Side-chain variants of a nanobody against a yippee-like protein

The starting design was a 125-residue nanobody modelled against the strands and loops of Protein yippee-like from vascular plants (Tracheophyta).

Target: MGQIIQEYLSGNRIYCCSNCHAHAADHEEVVSKQFHGRYGRAYLFNKVVNVFLGPKEERNLITGLHTVNDIYCICCQQVLGWKYDTAYEEREKYKEGKFIIEKKKMTKENW

Starting nanobody: EVQLLESGGGLVQPGGSLRLSCAASGFTAEYAYMSWVRQAPGKGPEWVSGIVIDSGDTYYARSVKGRFTISRDNSKNTLYLQMNSLRAEDTAVYYCARLDFTKRKGLPPKFTIYRGQGTLVTVSS

Here is the predicted structure of the unmutated complex.
């Protein structure tokens, strides 16, 4: 039964969807703040919540070919970033399974 | 032409049940997210539940956990919301919404949002 309940994170530093304020990620899950997306700076996270995945697609990134899924807020459907599905370059495989949220698509809650 | 038509709303007593339907026609997108959003009088819209058409994964707001079930009949292109154990705070206009994704070669997917006209659910003694 693939029923997923909207999550509410309990940490002290939570990033939220900039449009509807649904929780998106705990600051403790940040892997790197040194990424860039379509709208400027982006953060790489180990784990995000309250997202659904769009269709899988290939992208030619600066660091090589990847397959990714855009990620969307389940509540308001704003696109937040993407999930790395496959990195074809060995040195980029650490990204697989991790998530990008663009800085402009999130806001800080309670900090 | 594309259409979302909601039905099944009405007046029901607390503890009762209703089943909402959303008939979808004219859609050709392979990938879609469909959802129910409700708006109570004087309040902003509140997402209730969603389903990814391709995978069948379902998502629910905490407030409706265990009481509402979203489902879909692919043969009839119809989305359902089974609402059980209804409460006064469930009173709202319920909207069916659909987000379609269209793949674009070398570009981010194009997506289009559709919403129906809504159906009123009133939970009152």
């Amino acid at each position: 039964m693939g029923q997923i309940i909207q999550e509410y994170l309990s940490g002290n530093r939570i990033y939220c969807c900039s449009n509807c304020h649904a929780h998106a990620a705990d600051h403790e899950e940040v892997v790197s703040k040194q990424f860039h997306g379509r709208y400027g700076r982006a953060y790489l996270f180990n784990k995000v919540v309250n997202v659904f995945l769009g269709p899988k697609e290939e992208r030619n990134l600066i660091t090589g070919l990847h397959t990714v899924n855009d990620i969307y807020c389940i509540c308001c459907q704003q696109v937040l970033g993407w999930k790395y599905d496959t990195a074809y370059e060995e040195r980029e495989k650490y990204k697989e399974g991790k998530f990008i949220i663009e800085k402009k698509k999130m806001t800080k809650e309670n900090w | 032409e594309v259409q979302l038509l909601e039905s099944g709303g009405g007046l029901v007593q607390p503890g009762g049940s209703l089943r909402l339907s959303c008939a979808a026609s004219g859609f050709t997108a392979e990938y879609a997210y469909m959802s129910w959003v409700r708006q109570a009088p004087g309040k902003g819209p509140e997402w209730v539940s969603g389903i990814v058409i391709d995978s069948g994964d379902t998502y629910y707001a905490r407030s409706v956990k265990g009481r509402f079930t979203i489902s879909r009949d692919n043969s009839k292109n119809t989305l359902y919301l089974q609402m059980n154990s209804l409460r006064a705070e469930d009173t709202a206009v319920y909207y069916c919404a659909r987000l379609d994704f269209t793949k674009r070669k070398g570009l981010p997917p194009k997506f289009t949002i559709y919403r129906g006209q809504g159906t009123l659910v009133t939970v009152s003694s």

Numbering is sequential along each chain, without an antibody scheme. Binder Thr58 and Tyr60 formed backbone hydrogen bonds with the target's N-terminal segment. Binder Tyr33, Trp47, Val52, Tyr59, Leu99 and Phe101 covered a largely nonpolar target surface around Phe52, Tyr72 and Ile74, while CDR3 residues Pro108 and Pro109 lay against target Arg38 and Glu57. All structures and outcomes here are computational predictions, untested by experiment. Each variant was made from the parent sequence, meaning the best design up to that point.

1. Tyr33Met/Val52Asn/Pro109Leu was strongly disfavored by the calculation, which found no reliable pose. Binder Tyr33 and Val52 had both rested on target Phe52, and the tyrosine had hydrogen-bonded to the backbone of target Ile74. Losing that bond and adding polarity may have hurt, but the three effects were not separated.

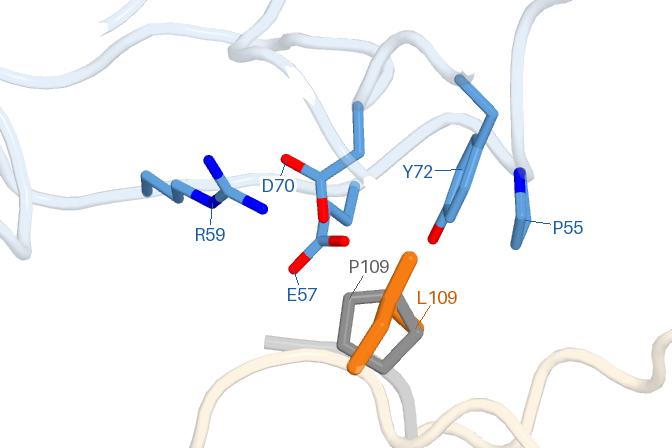
Pro109Leu is overlaid on the parent pose, with the old side chain gray, the new one orange and target residues including Glu57, Asp70 and Tyr72 blue. These views use one predicted model apiece and draw its polar contacts as dashes; the discussion ignores those that don't recur across predictions.

2. Tyr59His was predicted to bind far worse. This CDR2 tyrosine had lain against target Ile4, Phe52 and Ile74. The smaller, more polar histidine presumably covered these hydrophobic groups poorly, and no dependable complex emerged.

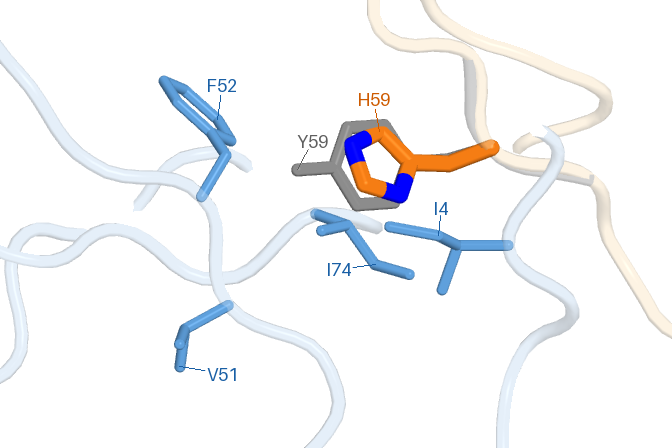
Tyr59His is overlaid on the parent pose beside target Ile4, Phe52 and Ile74.

3. Tyr31Val/Asp57Tyr/Leu99Val was heavily disfavored by the calculation, leaving the binder's placement uncertain. Binder Tyr31 had contacted target Pro55, Asp57 had grazed target Gly2, and Leu99 had reached target Tyr72 and Gln77. Shortening the leucine was one possible cause.

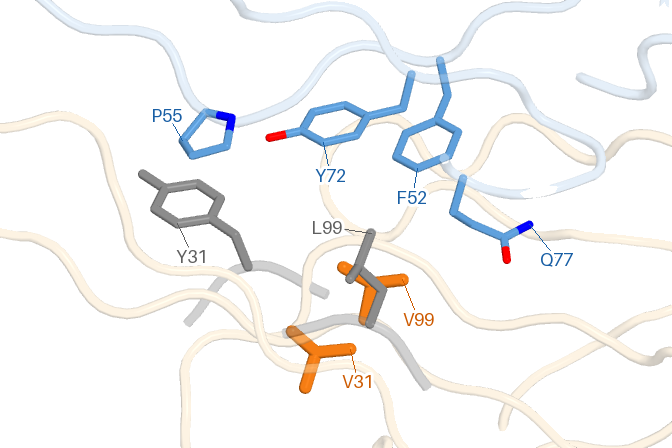
Leu99Val and Tyr31Val are overlaid on the parent pose near target Pro55, Tyr72 and Gln77.

4. With Tyr31Asn, predicted binding was much worse and no pose could be trusted. The mutation removed a CDR1 ring from target Pro55, although that contact alone did not explain so large an effect.

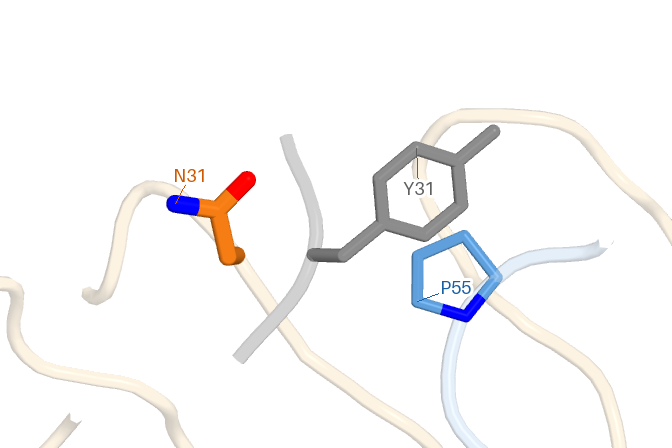
Tyr31Asn is shown beside target Pro55.

5. Leu99Asp was sharply disfavored by the calculation and gave no convincing complex. Replacing the CDR3 leucine against target Tyr72 and Gln77 probably put a charge in a sheltered site without a compensating partner.

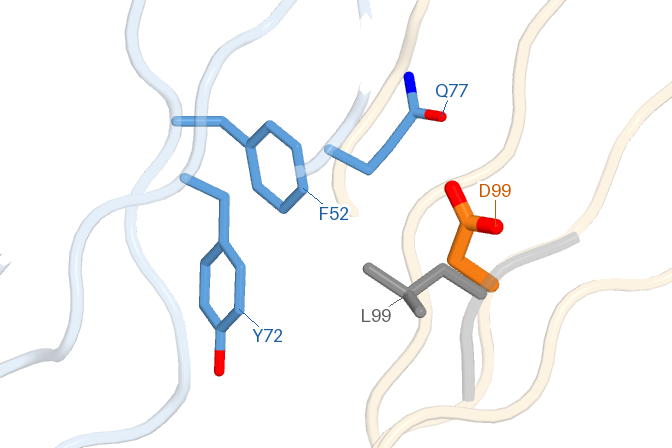
Leu99Asp is shown with target Phe52, Tyr72 and Gln77.

6. Tyr31Glu/Tyr59Leu/Phe101Met was predicted to bind far worse, with its pose unresolved. Three aromatic rings were removed from a target surface that included Phe52, Pro55 and Ile74, so no single mutation could be blamed.

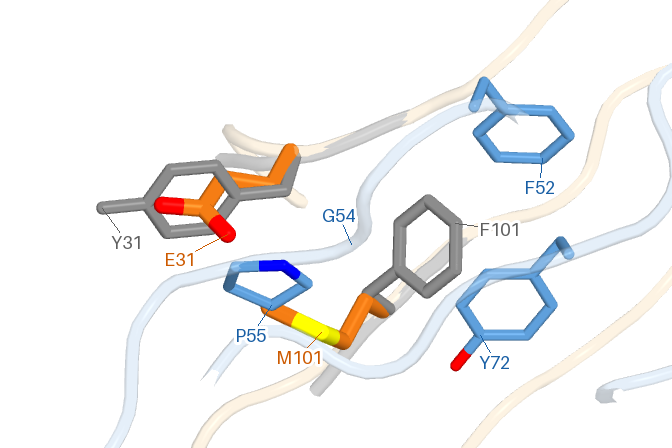
Phe101Met and Tyr31Glu are overlaid on the parent pose near target Phe52, Pro55 and Tyr72.

7. Ser35Trp/Tyr59Arg/Leu107Val was strongly disfavored by the calculation, and the binder sat differently. Its Ser35 had skimmed target Gln77, whereas Trp35 met target Ile5. Binder Arg59 left the hydrophobic patch and only brushed target Glu7 and Val48, while Val107 made no lasting contact. The added bulk and charge may not have fitted the original arrangement.

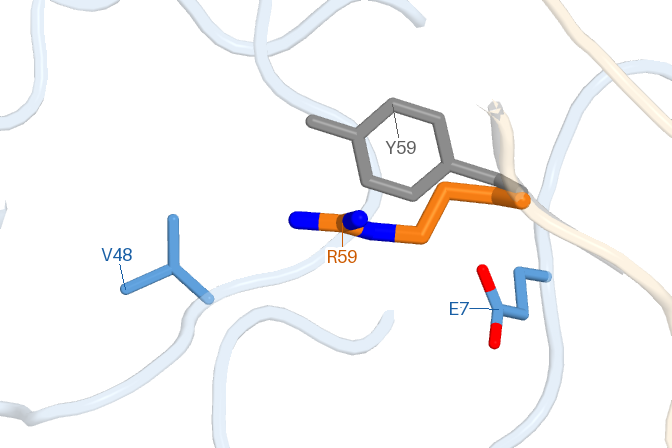
Tyr59Arg is shown near target Glu7 and Val48, with the parent overlaid on the variant's pose.

8. For Tyr33Asn/Thr58Tyr/Leu107Arg, predicted binding was far worse, and the binder could not be placed reliably. Its Thr58 had bonded mainly through the backbone, and Leu107 had scarcely reached target Glu57. Loss of the Tyr33 ring was therefore a plausible but unproven cause.

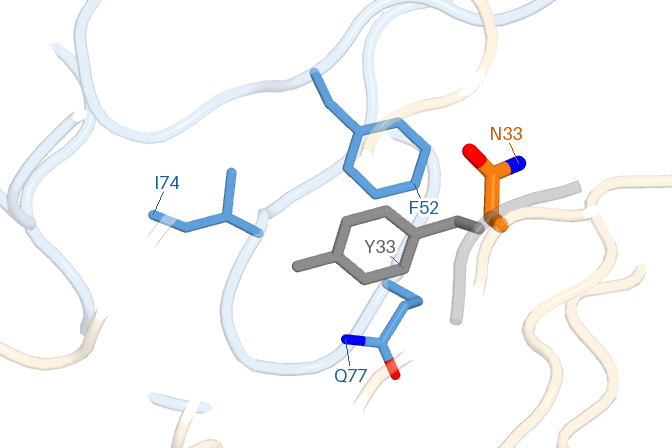
Tyr33Asn is overlaid on the parent pose beside target Phe52, Ile74 and Gln77.

9. Tyr59Ile was predicted to bind much worse and yielded no credible pose. Together with the histidine result, this suggested that neither hydrophobicity nor a ring alone sufficed beside target Ile4 and Ile74. Tyrosine's length and shape probably mattered.

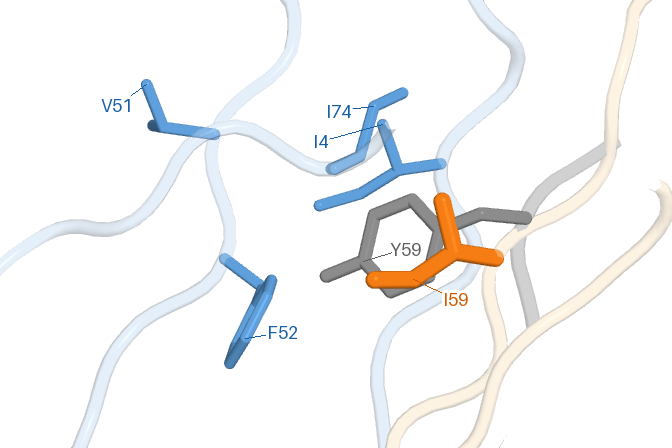
Tyr59Ile is shown with target Ile4, Phe52 and Ile74.

10. Tyr31Ala/Leu99Ile/Pro109Arg was disfavored by the calculation. Binder Arg109 gained a salt bridge with target Glu57 and hydrogen bonds with target Asp70 and Tyr72. However, binder positions 31, 99 and 59 lost contact with target Pro55, Tyr72 and Phe52, respectively. The new polar bonds apparently did not repay the lost packing.

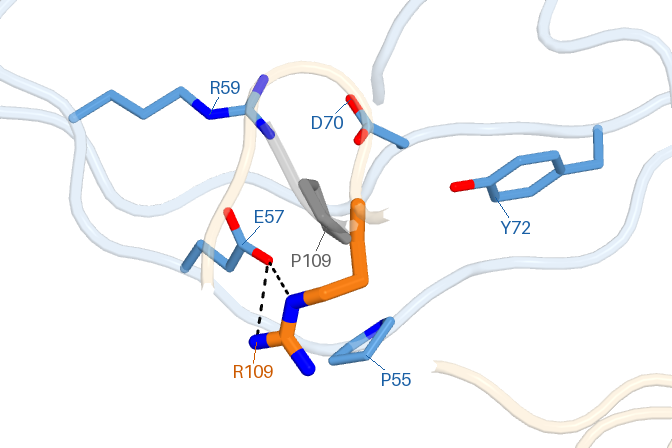
Pro109Arg is shown with target Pro55, Glu57, Asp70 and Tyr72.

11. Tyr31Val/Phe101Ile/Pro108Asp was predicted to bind far better and became the parent sequence. Binder Asp108 kept proline's contact with target Arg38 and added a salt bridge. Binder Ile101 retained target Pro55 and Tyr72 but released Phe52, and Val31 had no steady partner. Charge pairing was a likely contributor, though it was not isolated. The ring at binder position 31 was evidently dispensable in this combination.

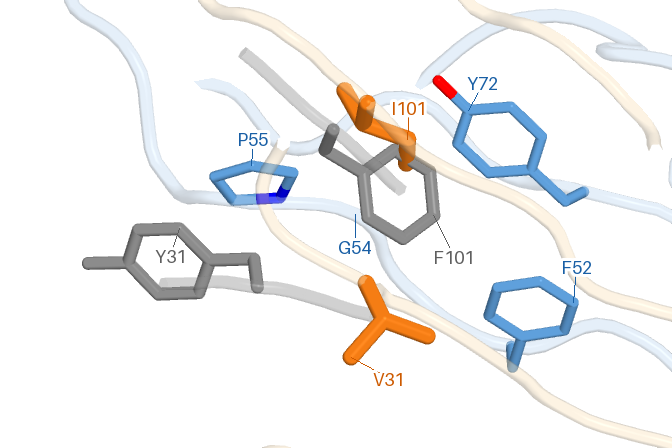
Phe101Ile and Tyr31Val are shown with target Phe52, Pro55 and Tyr72.

12. Tyr33Glu was heavily disfavored by the calculation, with no well-defined complex. The CDR1 tyrosine had contacted target Phe52, Ile74 and Gln77 and bonded to the Ile74 backbone. A flexible, charged side chain probably suited this mostly nonpolar site poorly.

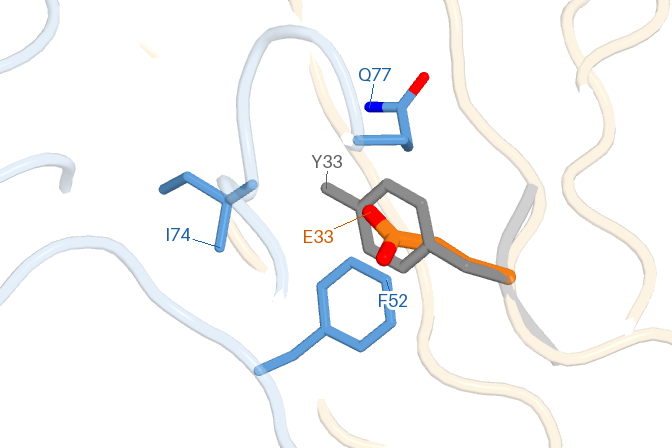
Tyr33Glu is overlaid on the parent pose beside target Phe52, Ile74 and Gln77.

13. Tyr33Val/Tyr59Gln/Phe111Met was predicted to bind about as well as the parent sequence and was not carried forward. The binder shifted: Gln59 bonded to the backbone of target Leu53, Met111 reached target Tyr72 as well as Val79, and framework Pro45 met the target's N-terminus. Binder Val33 made only glancing contact, and Trp47 lost several interactions. The new pose may have compensated for the missing tyrosines.

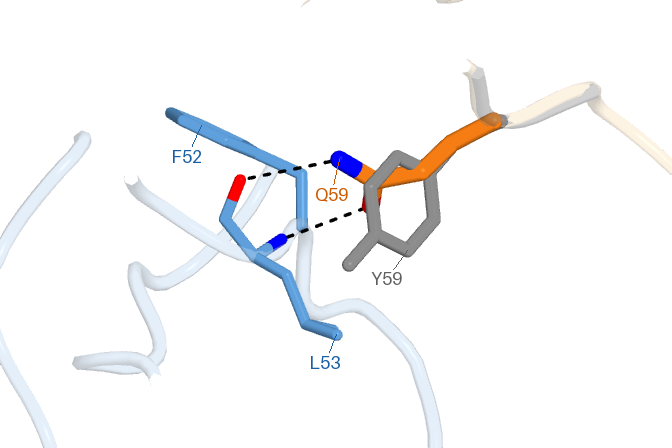
Tyr59Gln is shown near target Phe52 and Leu53, with the parent overlaid on the variant's pose.

14. Phe111Arg was favored by the calculation and joined the parent sequence. This CDR3 arginine preserved phenylalanine's contact with target Val79, formed a salt bridge with target Asp70, and both packed against and hydrogen-bonded to target Tyr72. Binder Asp108 also gained a hydrogen bond to target Tyr39. These gains seemingly outweighed repulsion from nearby target Arg38.

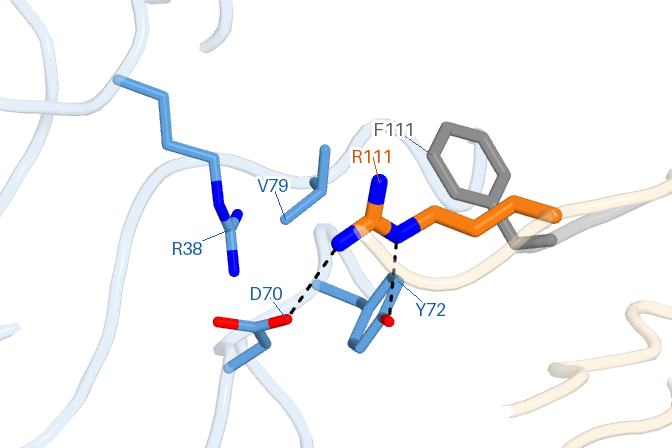
Phe111Arg is shown with target Arg38, Asp70, Tyr72 and Val79.

15. Asp108Glu was predicted to bind worse. Glutamate kept both the salt bridge with target Arg38 and the hydrogen bond to target Tyr39, so its own contacts did not explain the result. The extra methylene may have nudged CDR3, as binder Leu99 lost contact with target Phe52.

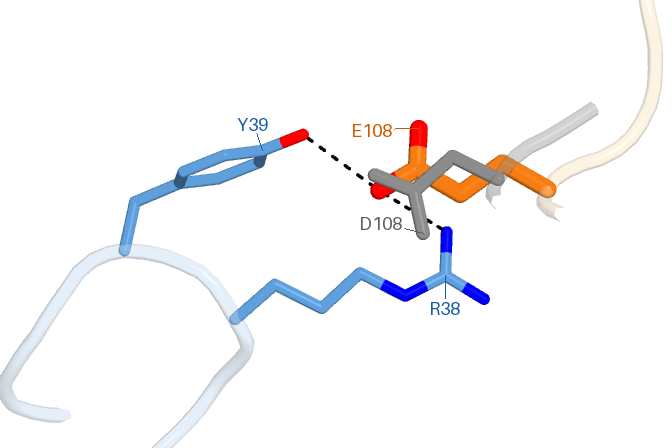
Asp108Glu is shown with target Arg38 and Tyr39.

16. Tyr33Leu/Thr58Leu/Asp108Val was strongly disfavored by the calculation. Binder Leu58 preserved the backbone pairing, but Leu33 retained only target Phe52, and Val108 made no polar bonds to target Arg38 or Tyr39. The bonds from binder Trp47 to target Ile74 and from binder Arg111 to target Asp70 also disappeared, suggesting that the disruption spread beyond the mutated sites.

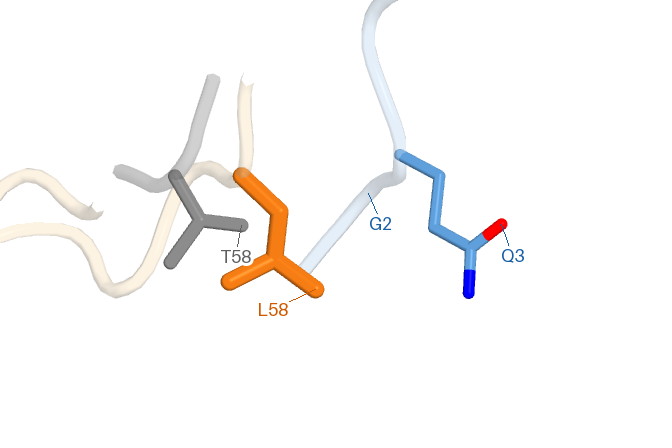
Thr58Leu is shown with target Gly2 and Gln3.

17. Asp57Ala/Leu99Ile/Arg111Gly was predicted to bind worse. Binder Ala57 lost the hydrogen bonds to the backbone of target Met1 and Gly2, and Ile99 no longer reached target Phe52. Glycine gave up every contact of Arg111, including the salt bridge. Any of these losses could have contributed.

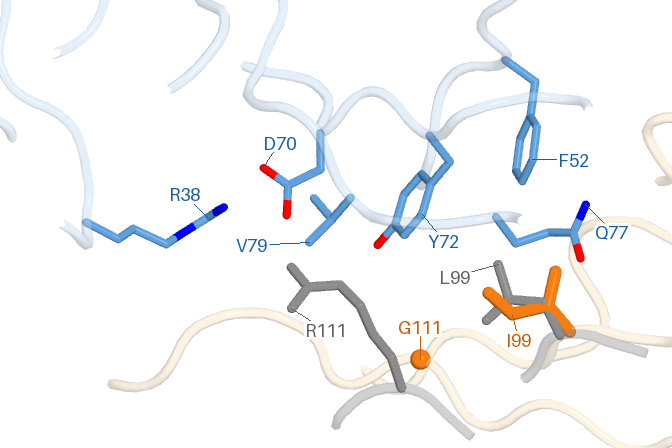
Leu99Ile and Arg111Gly are shown with target Phe52, Asp70, Tyr72 and Val79.

The best design overall was variant 14, Tyr31Val/Phe101Ile/Pro108Asp/Phe111Arg relative to the start. It was predicted to bind far better than the starting design, with a confidently modelled interface.

Final nanobody: EVQLLESGGGLVQPGGSLRLSCAASGFTAEVAYMSWVRQAPGKGPEWVSGIVIDSGDTYYARSVKGRFTISRDNSKNTLYLQMNSLRAEDTAVYYCARLDITKRKGLDPKRTIYRGQGTLVTVSS

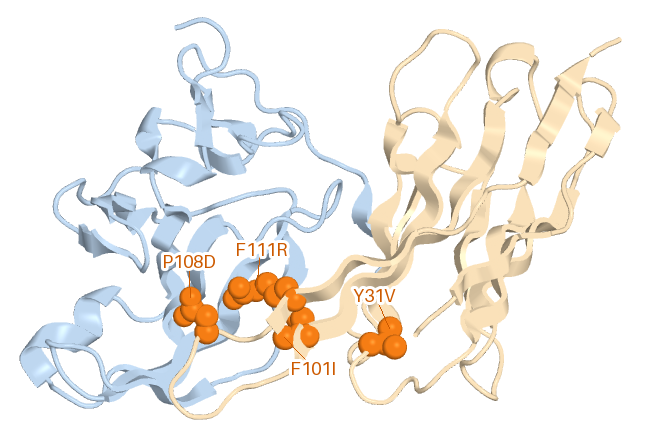
The final complex is shown with the target pale blue, the binder pale orange and side chains that differ from the start as orange spheres.

Against this target, the predictions favor a binder that pairs its backbone at positions 58 and 60 with the target's N-terminal segment and covers the surface around target Phe52, Tyr72 and Ile74. That cover comes from aromatic binder residues Tyr33, Trp47 and Tyr59, supported by aliphatic Val52, Leu99 and Ile101. They also favor complementary charges in CDR3: aspartate rather than glutamate at 108, facing target Arg38, and arginine at 111, facing target Asp70. Binder position 31 need not touch the target, although asparagine there was disfavored. The predictions argue against an acidic side chain at binder position 33 or 99, and against replacing Tyr33 or Tyr59, whose loss was tolerated only in one combination with a shifted pose.